A tryptophan in a loop was the most distinctive residue at this site on the target, a CENP-V/GFA domain-containing protein from leotiomyceta. The binder was a nanobody. All structures and binding effects below were model predictions, and experiments might show otherwise.

Target sequence: MEEPVIYYGSCLCGGITYTLTGEPEQVVACYCSHCQKNAGSKYQIFAKYPSSSIDIEDPSDSMRYYTITKGTESGLPKEKHFCGNCGCTLWTVPWKHGGDIKLVRTSLIENGLAHFKPKAEIHKGQWTSDAL

Starting nanobody: QVQLQESGGGLVQPGGSLRLSCAASGSDVKLYFLGWYRQPPGKQREWVATIIDEDPPFYADSVKGRFAISRDNAKNTVYLQMNDLKPEDTAVYYCNASTTRSNSWGQGTQVTVSS

This is the structural model for those sequences.
Amino acid sequence: MEEPVIYYGSCLCGGITYTLTGEPEQVVACYCSHCQKNAGSKYQIFAKYPSSSIDIEDPSDSMRYYTITKGTESGLPKEKHFCGNCGCTLWTVPWKHGGDIKLVRTSLIENGLAHFKPKAEIHKGQWTSDAL
Amino acid sequence: QVQLQESGGGLVQPGGSLRLSCAASGSDVKLYFLGWYRQPPGKQREWVATIIDEDPPFYADSVKGRFAISRDNAKNTVYLQMNDLKPEDTAVYYCNASTTRSNSWGQGTQVTVSS
């Protein structure tokens, strides 16, 4: 049996760390307003992982959540998980799937931007690309 | 770590009512995002309702005004009161409990709405 690949990630302060086992189901660049605000950028790249593939270490109990109930594309709520010490967003959890799926921010993964290249772009029409 | 067991499903005629229960063990339900989900025959599981903290409950549009989620922290139990049931409400109903670090599903309870 082949050993699965393991990726390592952390929040900015390092107080929350995690491992991702295996490859994501999908890597997406999302241009929706929520992703723009969370990233401080035109878009956010996320990797869709089953929650069962994510092992979390948070010894200081720093992780917090925020429930996003308005303006979602699906019309369904989602929760944002972030580090309460450094403010770094780790992932969102769409309620559509209960707690089964996390949309993991790839910039927090070691070498993640180079490895997790998006194969899909969504909501690109929400960005007015040449605005100053 | 929390274990969930649904009950209260059954066969009911259109317009009828059912109350589902989800008993939790191994942890306090007050610490969780608590949700009801359903899987209609041949379809994907879909969200029905969620309760968290002291916030007002959240509902899918298809059940607003007919269903009510509640919890009893002392009994460590979550409820779904379903009124004015319709054939399209036929599904296996599951409860889900999640935190920022954990996620648990019950085994499900069948609800059948049929004349």

Residues were numbered sequentially along each chain, without an antibody numbering scheme. The tryptophan, target Trp95, lay among binder Phe33, Tyr37, Trp47, Thr50 and Phe58, while CDR3 reached toward target Asp58, Met63 and Gly99. Every mutation was made in the binder, and each variant was compared with the parent sequence, meaning the best design up to that point.

## Variant 1: T99H

T99H was expected to weaken the complex greatly and was discarded. Thr99 in CDR3 had only grazed target His81, yet with histidine no reliable binding pose emerged. So marginal a contact did not explain the size of the loss.

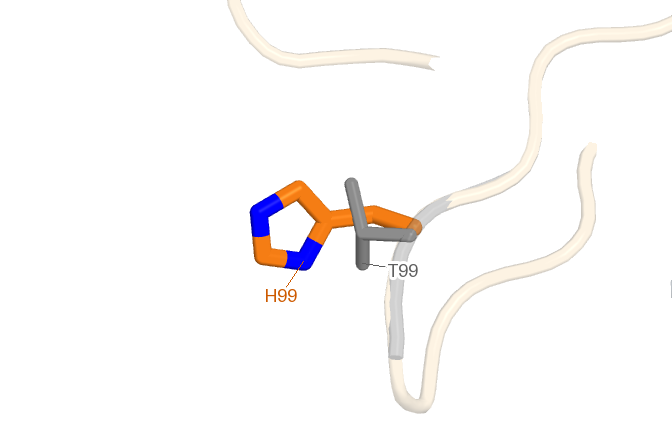
T99H overlaid on the parent's pose, with the old side chain gray and the new one orange; target residues, blue in the close-ups, were too distant to draw here. Each close-up shows one of several predicted models, with close polar atoms joined by dashes; the text goes by what most predictions agree on, which may be fewer bonds.

## Variant 2: T50K, F58D, T99I, N103H

Together, T50K, F58D, T99I and N103H seemed to hurt predicted binding badly, and none was kept. In CDR2, Thr50 and Phe58 had rested against target Trp95. In CDR3, Thr99 had brushed target His81 and Asn103 had hydrogen-bonded to target Gly99 and Asp100. The variant could not be placed with confidence. Charges beside the tryptophan may have been costly, but no mutation could be singled out.

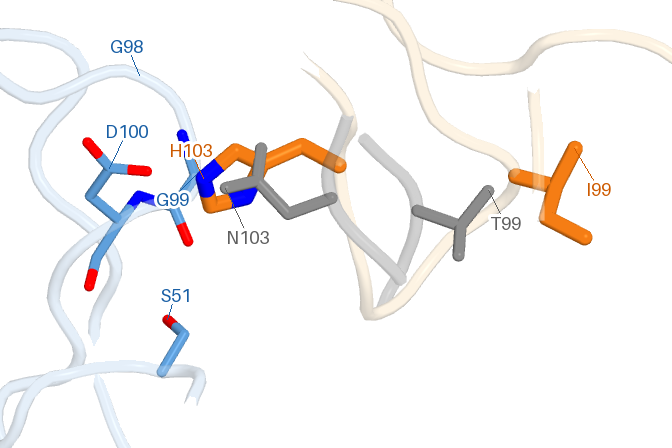
N103H and T99I overlaid on the parent's pose, with target Ser51, Gly98, Gly99 and Asp100.

## Variant 3: T100K

When T100K was introduced, the modelled complex was tighter, and this became the parent sequence. Thr100 in CDR3 had lain against target Met63, Tyr65 and His81. Lysine instead formed a salt bridge with target Asp61 and a hydrogen bond to the Met63 backbone. Its reach and charge apparently outweighed both the nearby positive charge of target Arg64 and the loss of binder Asn103's bond to the target Gly99 backbone.

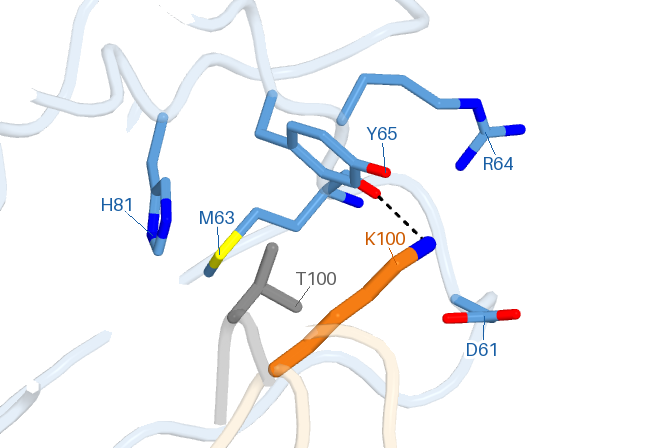
T100K with target Asp61, Met63, Arg64, Tyr65 and His81.

## Variant 4: Y32I

With Y32I, predicted binding fell far below that of the parent sequence, which was retained. Tyr32 in CDR1 had contacted target Tyr65 and hydrogen-bonded to target Glu79 and His81. Isoleucine has no side-chain group to make such bonds, which may explain why the pose became uncertain.

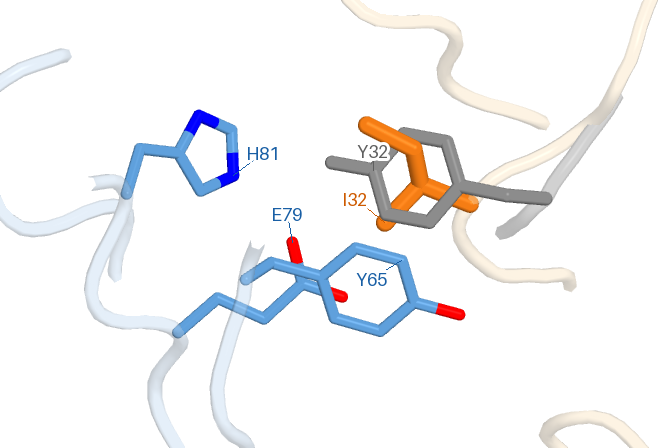
Y32I with target Tyr65, Glu79 and His81.

## Variant 5: N103E

N103E was expected to weaken the complex severely and was dropped. Asn103 in CDR3 had touched target Gly99 and hydrogen-bonded to target Asp100. Glutamate yielded no dependable pose, plausibly because it brought a negative charge close to that aspartate.

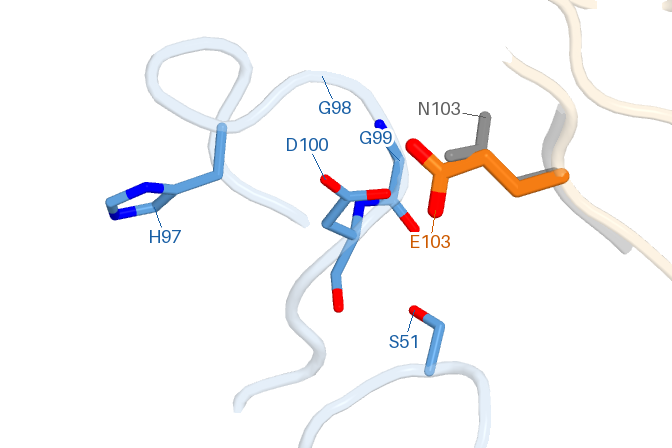
N103E overlaid on the parent's pose, with target Ser51, His97, Gly98, Gly99 and Asp100.

## Variant 6: F33W

The F33W change seemed very damaging to predicted binding and was not kept. Phe33 in CDR1 had sat against target Trp95, and the variant had no well-defined pose. The larger indole ring may have lacked room there.

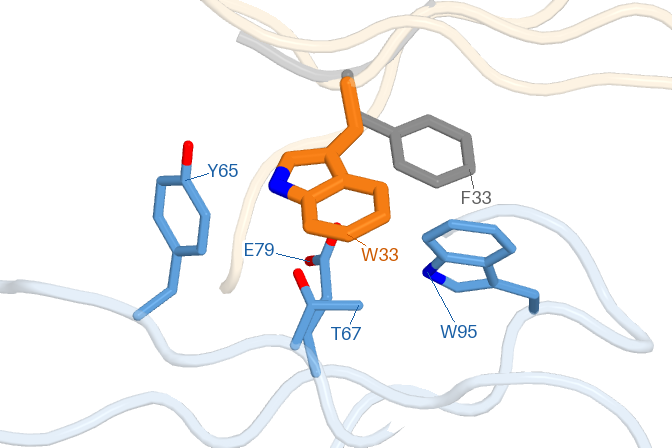
F33W overlaid on the parent's pose, with target Tyr65, Thr67, Glu79 and Trp95.

## Variant 7: N103D

When N103D was introduced, the modelled complex was much weaker, so Asn103 stayed. No convincing pose remained. Aspartate matches asparagine in size but lacks the amide that could donate a hydrogen bond to target Asp100. As with glutamate, repulsion between acids was a reasonable inference.

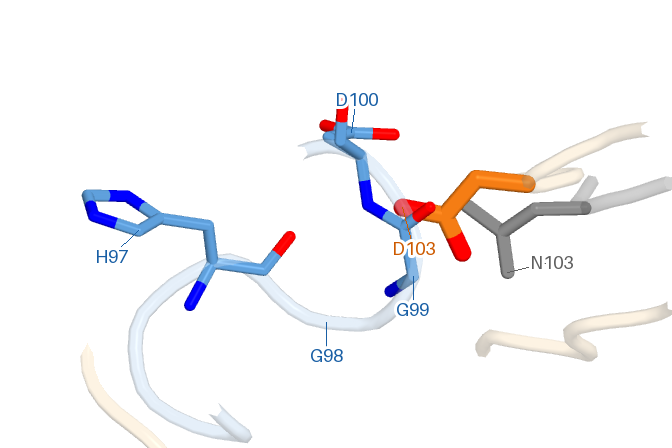
N103D overlaid on the parent's pose, with target His97, Gly98, Gly99 and Asp100.

## Variant 8: F58M, N103Q

With F58M and N103Q, the variant ranked far below the parent sequence in predicted binding and was discarded. Binder Phe58 had covered target Thr69 and Trp95, and Asn103 had met target Gly99 and Asp100. Both replacements were neutral and fairly conservative, so charge could not account for the loss of a reliable pose, and the cause remained unresolved.

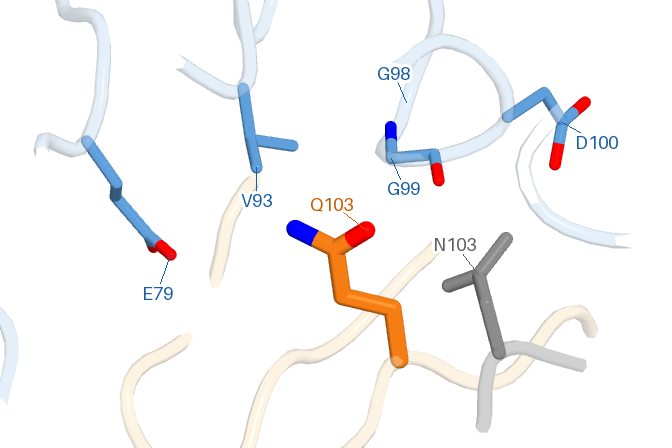
N103Q with target Glu79, Val93, Gly98, Gly99 and Asp100.

## Variant 9: R101Y

R101Y was expected to strengthen the complex and was carried forward. Arg101 in CDR3 had touched target Asp58 and hydrogen-bonded to its backbone. Tyrosine spread across target Ile56, Asp58 and Met63 and hydrogen-bonded to Asp58 and Asp61. A ring bearing a hydroxyl probably suited this patch, where nonpolar side chains adjoined acidic ones.

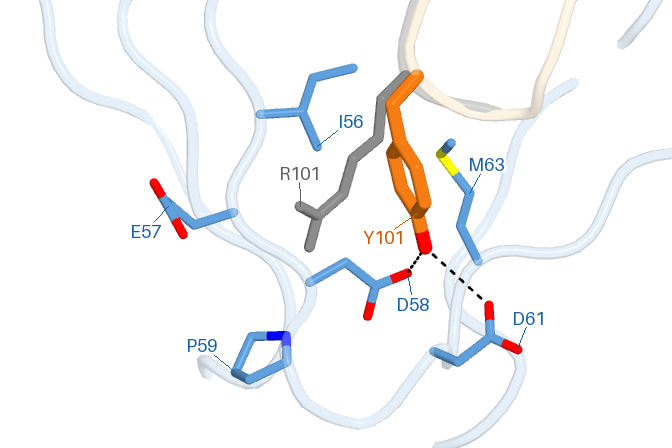
R101Y with target Ile56, Glu57, Asp58, Pro59, Asp61 and Met63.

## Variant 10: Y32I

The Y32I change, now made alongside Lys100 and Tyr101, seemed to hurt predicted binding and was not adopted. Isoleucine still touched target Tyr65 but gave up the tyrosine's contact and hydrogen bond with target Glu79. Binder Phe33 moved against Glu79, while binder Ile52 lost contact with it and binder Asp53 no longer rested against Tyr65. The penalty was smaller than in variant 4, perhaps because Tyr32 in this parent had already lost its bond to target His81.

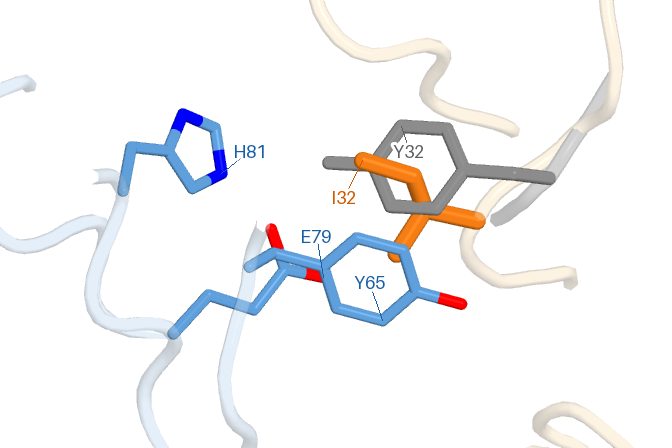
Y32I with target Tyr65, Glu79 and His81.

## Variant 11: T50P, D53Y, F58N, Y101L

When T50P, D53Y, F58N and Y101L were introduced together, the modelled complex was far weaker, and the set was dropped. Binder Thr50 and Phe58 had flanked target Trp95, Asp53 had hydrogen-bonded to target Tyr65, and Tyr101 had bonded to target Asp58 and Asp61. No trustworthy pose survived. Proline can disrupt a strand and leucine cannot replace a hydroxyl, but the individual effects were inseparable.

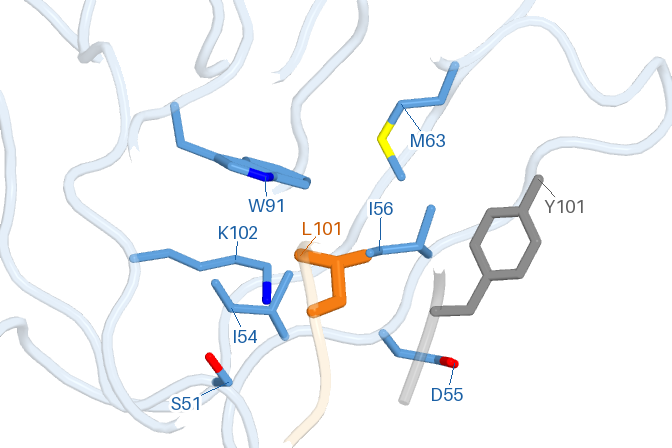
Y101L overlaid on the parent's pose, with nearby target residues including Ile56, Met63 and Lys102.

## Variant 12: S98M, N103P

With S98M and N103P, both in CDR3, the design likely ranked above the parent sequence as a binder, and it took over that role. Ser98 had scarcely reached target Gly99, whereas methionine lay along target Gly98 and Gly99. Proline kept the contact with Gly99 but not the hydrogen bond to target Asp100, so that bond was evidently dispensable here. Binder Lys100 and Tyr101 gained backbone hydrogen bonds to target His81 and Lys102, respectively, and binder Ile52 shifted from target Glu79 to Thr67.

Glycines leave backbone exposed for a nonpolar side chain to cover, and proline may have stiffened CDR3. Neither mutation was tested alone.

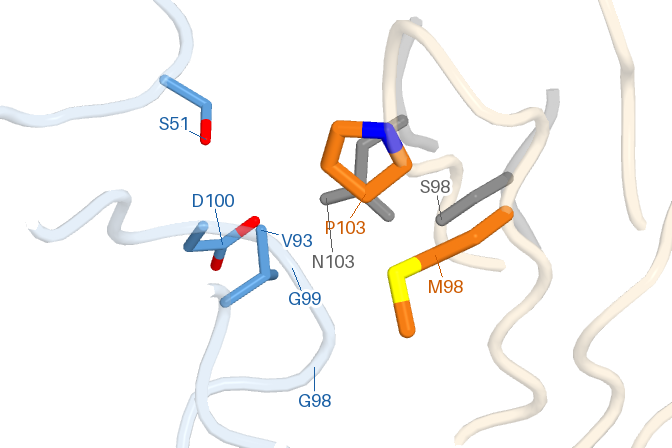
N103P and S98M with target Ser51, Val93, Gly98, Gly99 and Asp100.

## Variant 13: Y32I, F33L, L34M, D55G

The combination of Y32I, F33L, L34M and D55G was expected to strengthen the complex and became the parent sequence. In CDR1, Ile32 preserved the contacts with target Tyr65 and Glu79, and Leu33 reached Glu79 as well as Trp95. Positions 34 and 55 had no steady target contact before or after. Binder Ile52 left target Thr67, and binder Asp53 lost its hydrogen bond to Tyr65.

Tyr32 had no longer been hydrogen-bonding to the target in the preceding parent, which may have made it cheaper to replace than before. The gain could be assigned only to the whole set.

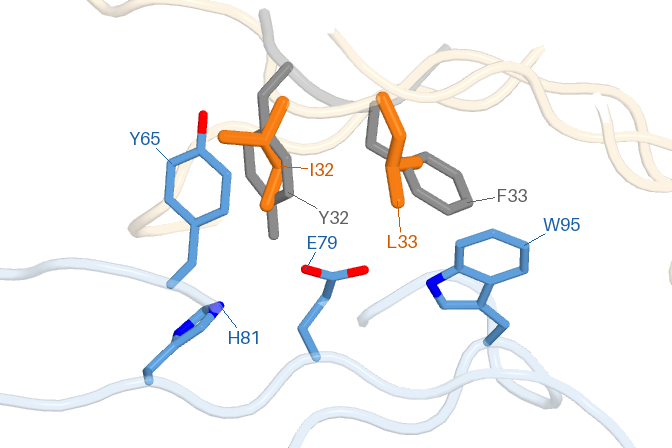
Y32I and F33L with target Tyr65, Glu79, His81 and Trp95.

## Variant 14: F58Q

The F58Q change seemed to make little difference to predicted binding, and Phe58 was retained. Glutamine in this CDR2 position still touched target Trp95 but no longer reached Thr69. Neither the aromatic ring nor that outer contact appeared essential in this background.

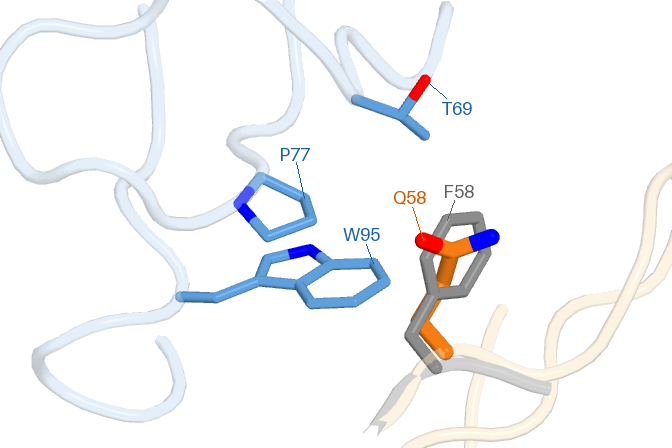
F58Q with target Thr69, Pro77 and Trp95.

## Variant 15: L33F

When L33F was introduced, the modelled complex was weaker, so Leu33 stayed. The restored phenylalanine met target Trp95 but not Glu79. Binder Trp47 lost contact with Trp95 and binder Met98 with target Gly98, although binder Phe58 and Met98 gained target Pro77 and Val93, respectively. This reversion isolated a benefit of leucine in this background and, together with F33W, suggested that bulky rings fitted less well here.

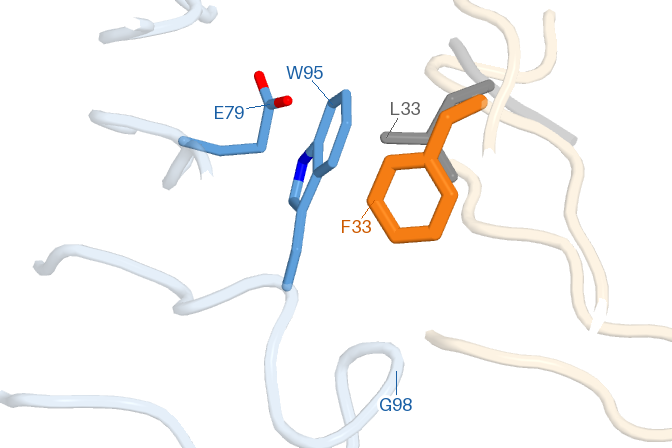
L33F with target Glu79, Trp95 and Gly98.

## Variant 16: Y101R

With Y101R, the design likely ranked below the parent sequence as a binder, and Tyr101 was kept. Arginine hydrogen-bonded to the target Ile56 backbone and preserved the backbone bond to target Lys102, but it gave up the ring's packing against Ile56, Asp58 and Met63 and the bond to Asp58. Binder Lys100 also lost its bond to target His81, and Ile32 its contact with target Glu79, while Pro103 gained target Asp100. As in variant 9, covering this patch appeared more valuable than offering its acids a positive charge.

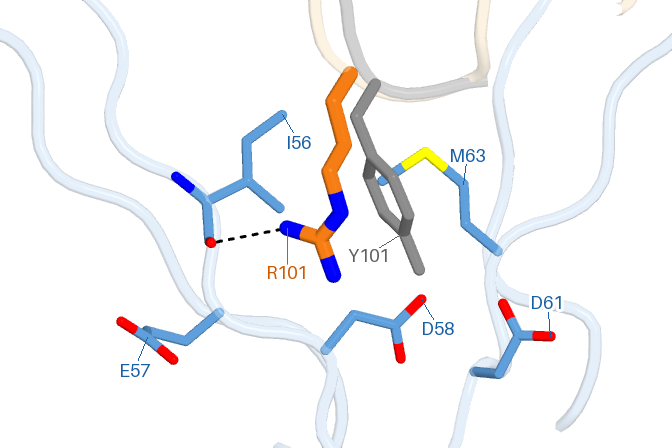
Y101R with target Ile56, Glu57, Asp58, Asp61 and Met63.

## Variant 17: L33K, I52F

L33K with I52F was expected to weaken the complex, and the pair was discarded. Lys33 formed a salt bridge with target Glu79, and Phe52 in CDR2 added contact with target Thr67, while both still touched Trp95. However, binder Ile32, Met98 and Lys100 lost interactions with target Glu79, Gly98 and His81, respectively. Those losses, or the cost of partly burying a charge, may have outweighed the new contacts.

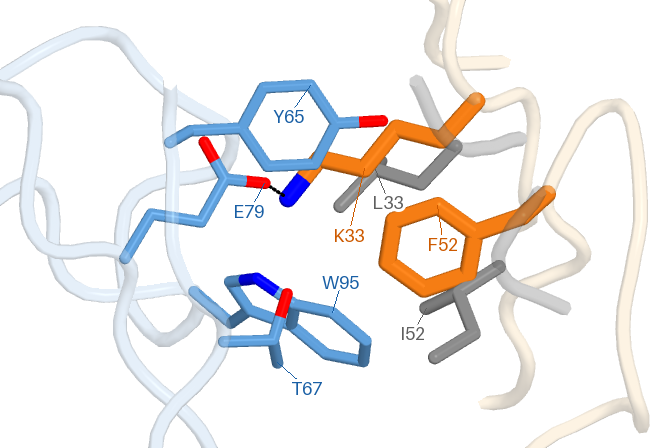
I52F and L33K with target Tyr65, Thr67, Glu79 and Trp95.

## Variant 18: T50Y, N96H

The T50Y and N96H changes together seemed to hurt predicted binding greatly and were not kept. Tyr50 touched target Pro77 in addition to Trp95, and His96 in CDR3 reproduced the asparagine's hydrogen bond to the target Gly98 backbone. Binder Pro103 gained target Asp100, but Leu33, Trp47 and Met98 lost target Glu79, Trp95 and Gly98, respectively. The larger side chains may have displaced their neighbors, though neither was isolated.

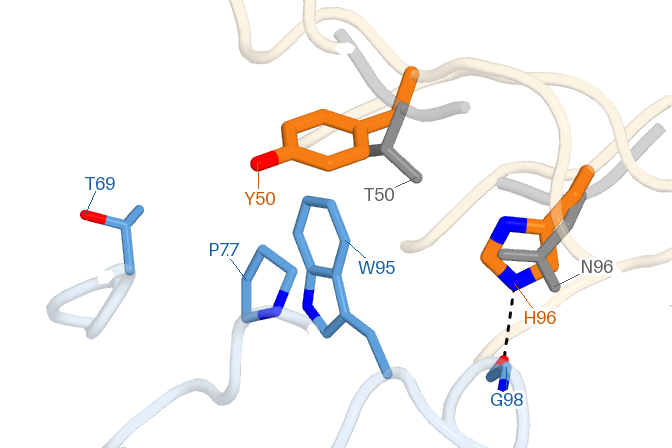
N96H and T50Y with target Thr69, Pro77, Trp95 and Gly98.

## Final design and target preferences

Variant 13 was the best design overall, carrying Y32I, F33L, L34M, D55G, S98M, T100K, R101Y and N103P. It was predicted to bind far better than the starting nanobody, with a confidently modelled interface.

Final sequence: QVQLQESGGGLVQPGGSLRLSCAASGSDVKLILMGWYRQPPGKQREWVATIIDEGPPFYADSVKGRFAISRDNAKNTVYLQMNDLKPEDTAVYYCNAMTKYSPSWGQGTQVTVSS

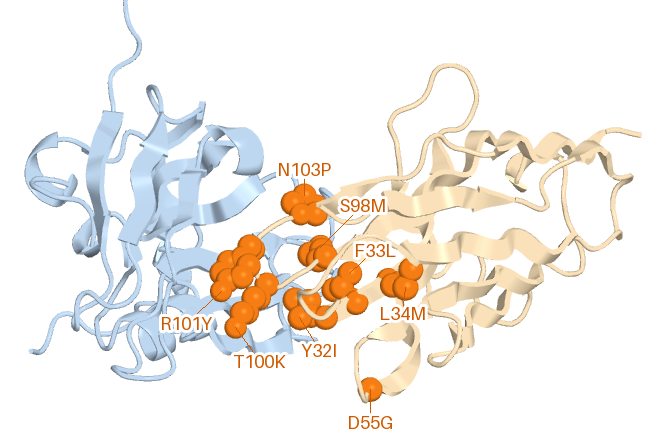
The whole final complex, with the target pale blue, the binder pale orange and side chains that differ from the start as orange spheres.

The predictions favored a close-fitting, uncharged surround for target Trp95, supplied by binder Leu33, Tyr37, Trp47, Thr50, Ile52 and Phe58. Leucine was preferred at position 33, whereas position 58 also tolerated glutamine. Against target Tyr65 and Glu79, tyrosine at binder position 32 was favored while it made hydrogen bonds, and isoleucine was accepted only with accompanying mutations.

In CDR3, the clearest predicted preferences were lysine at position 100, reaching target Asp61, and tyrosine at 101, covering target Ile56, Asp58 and Met63. The target loop from Gly98 to Asp100 was held by binder Asn96, framework Trp105 and the jointly introduced Met98 and Pro103.

The predictions disfavored acids at binder position 103, histidine at 99, arginine at 101 and large rings at 33. Every combination that replaced Thr50 also fared much worse, although that position was never tested alone. New contacts around target Trp95 did not improve predicted binding when they came at the expense of the surrounding fit.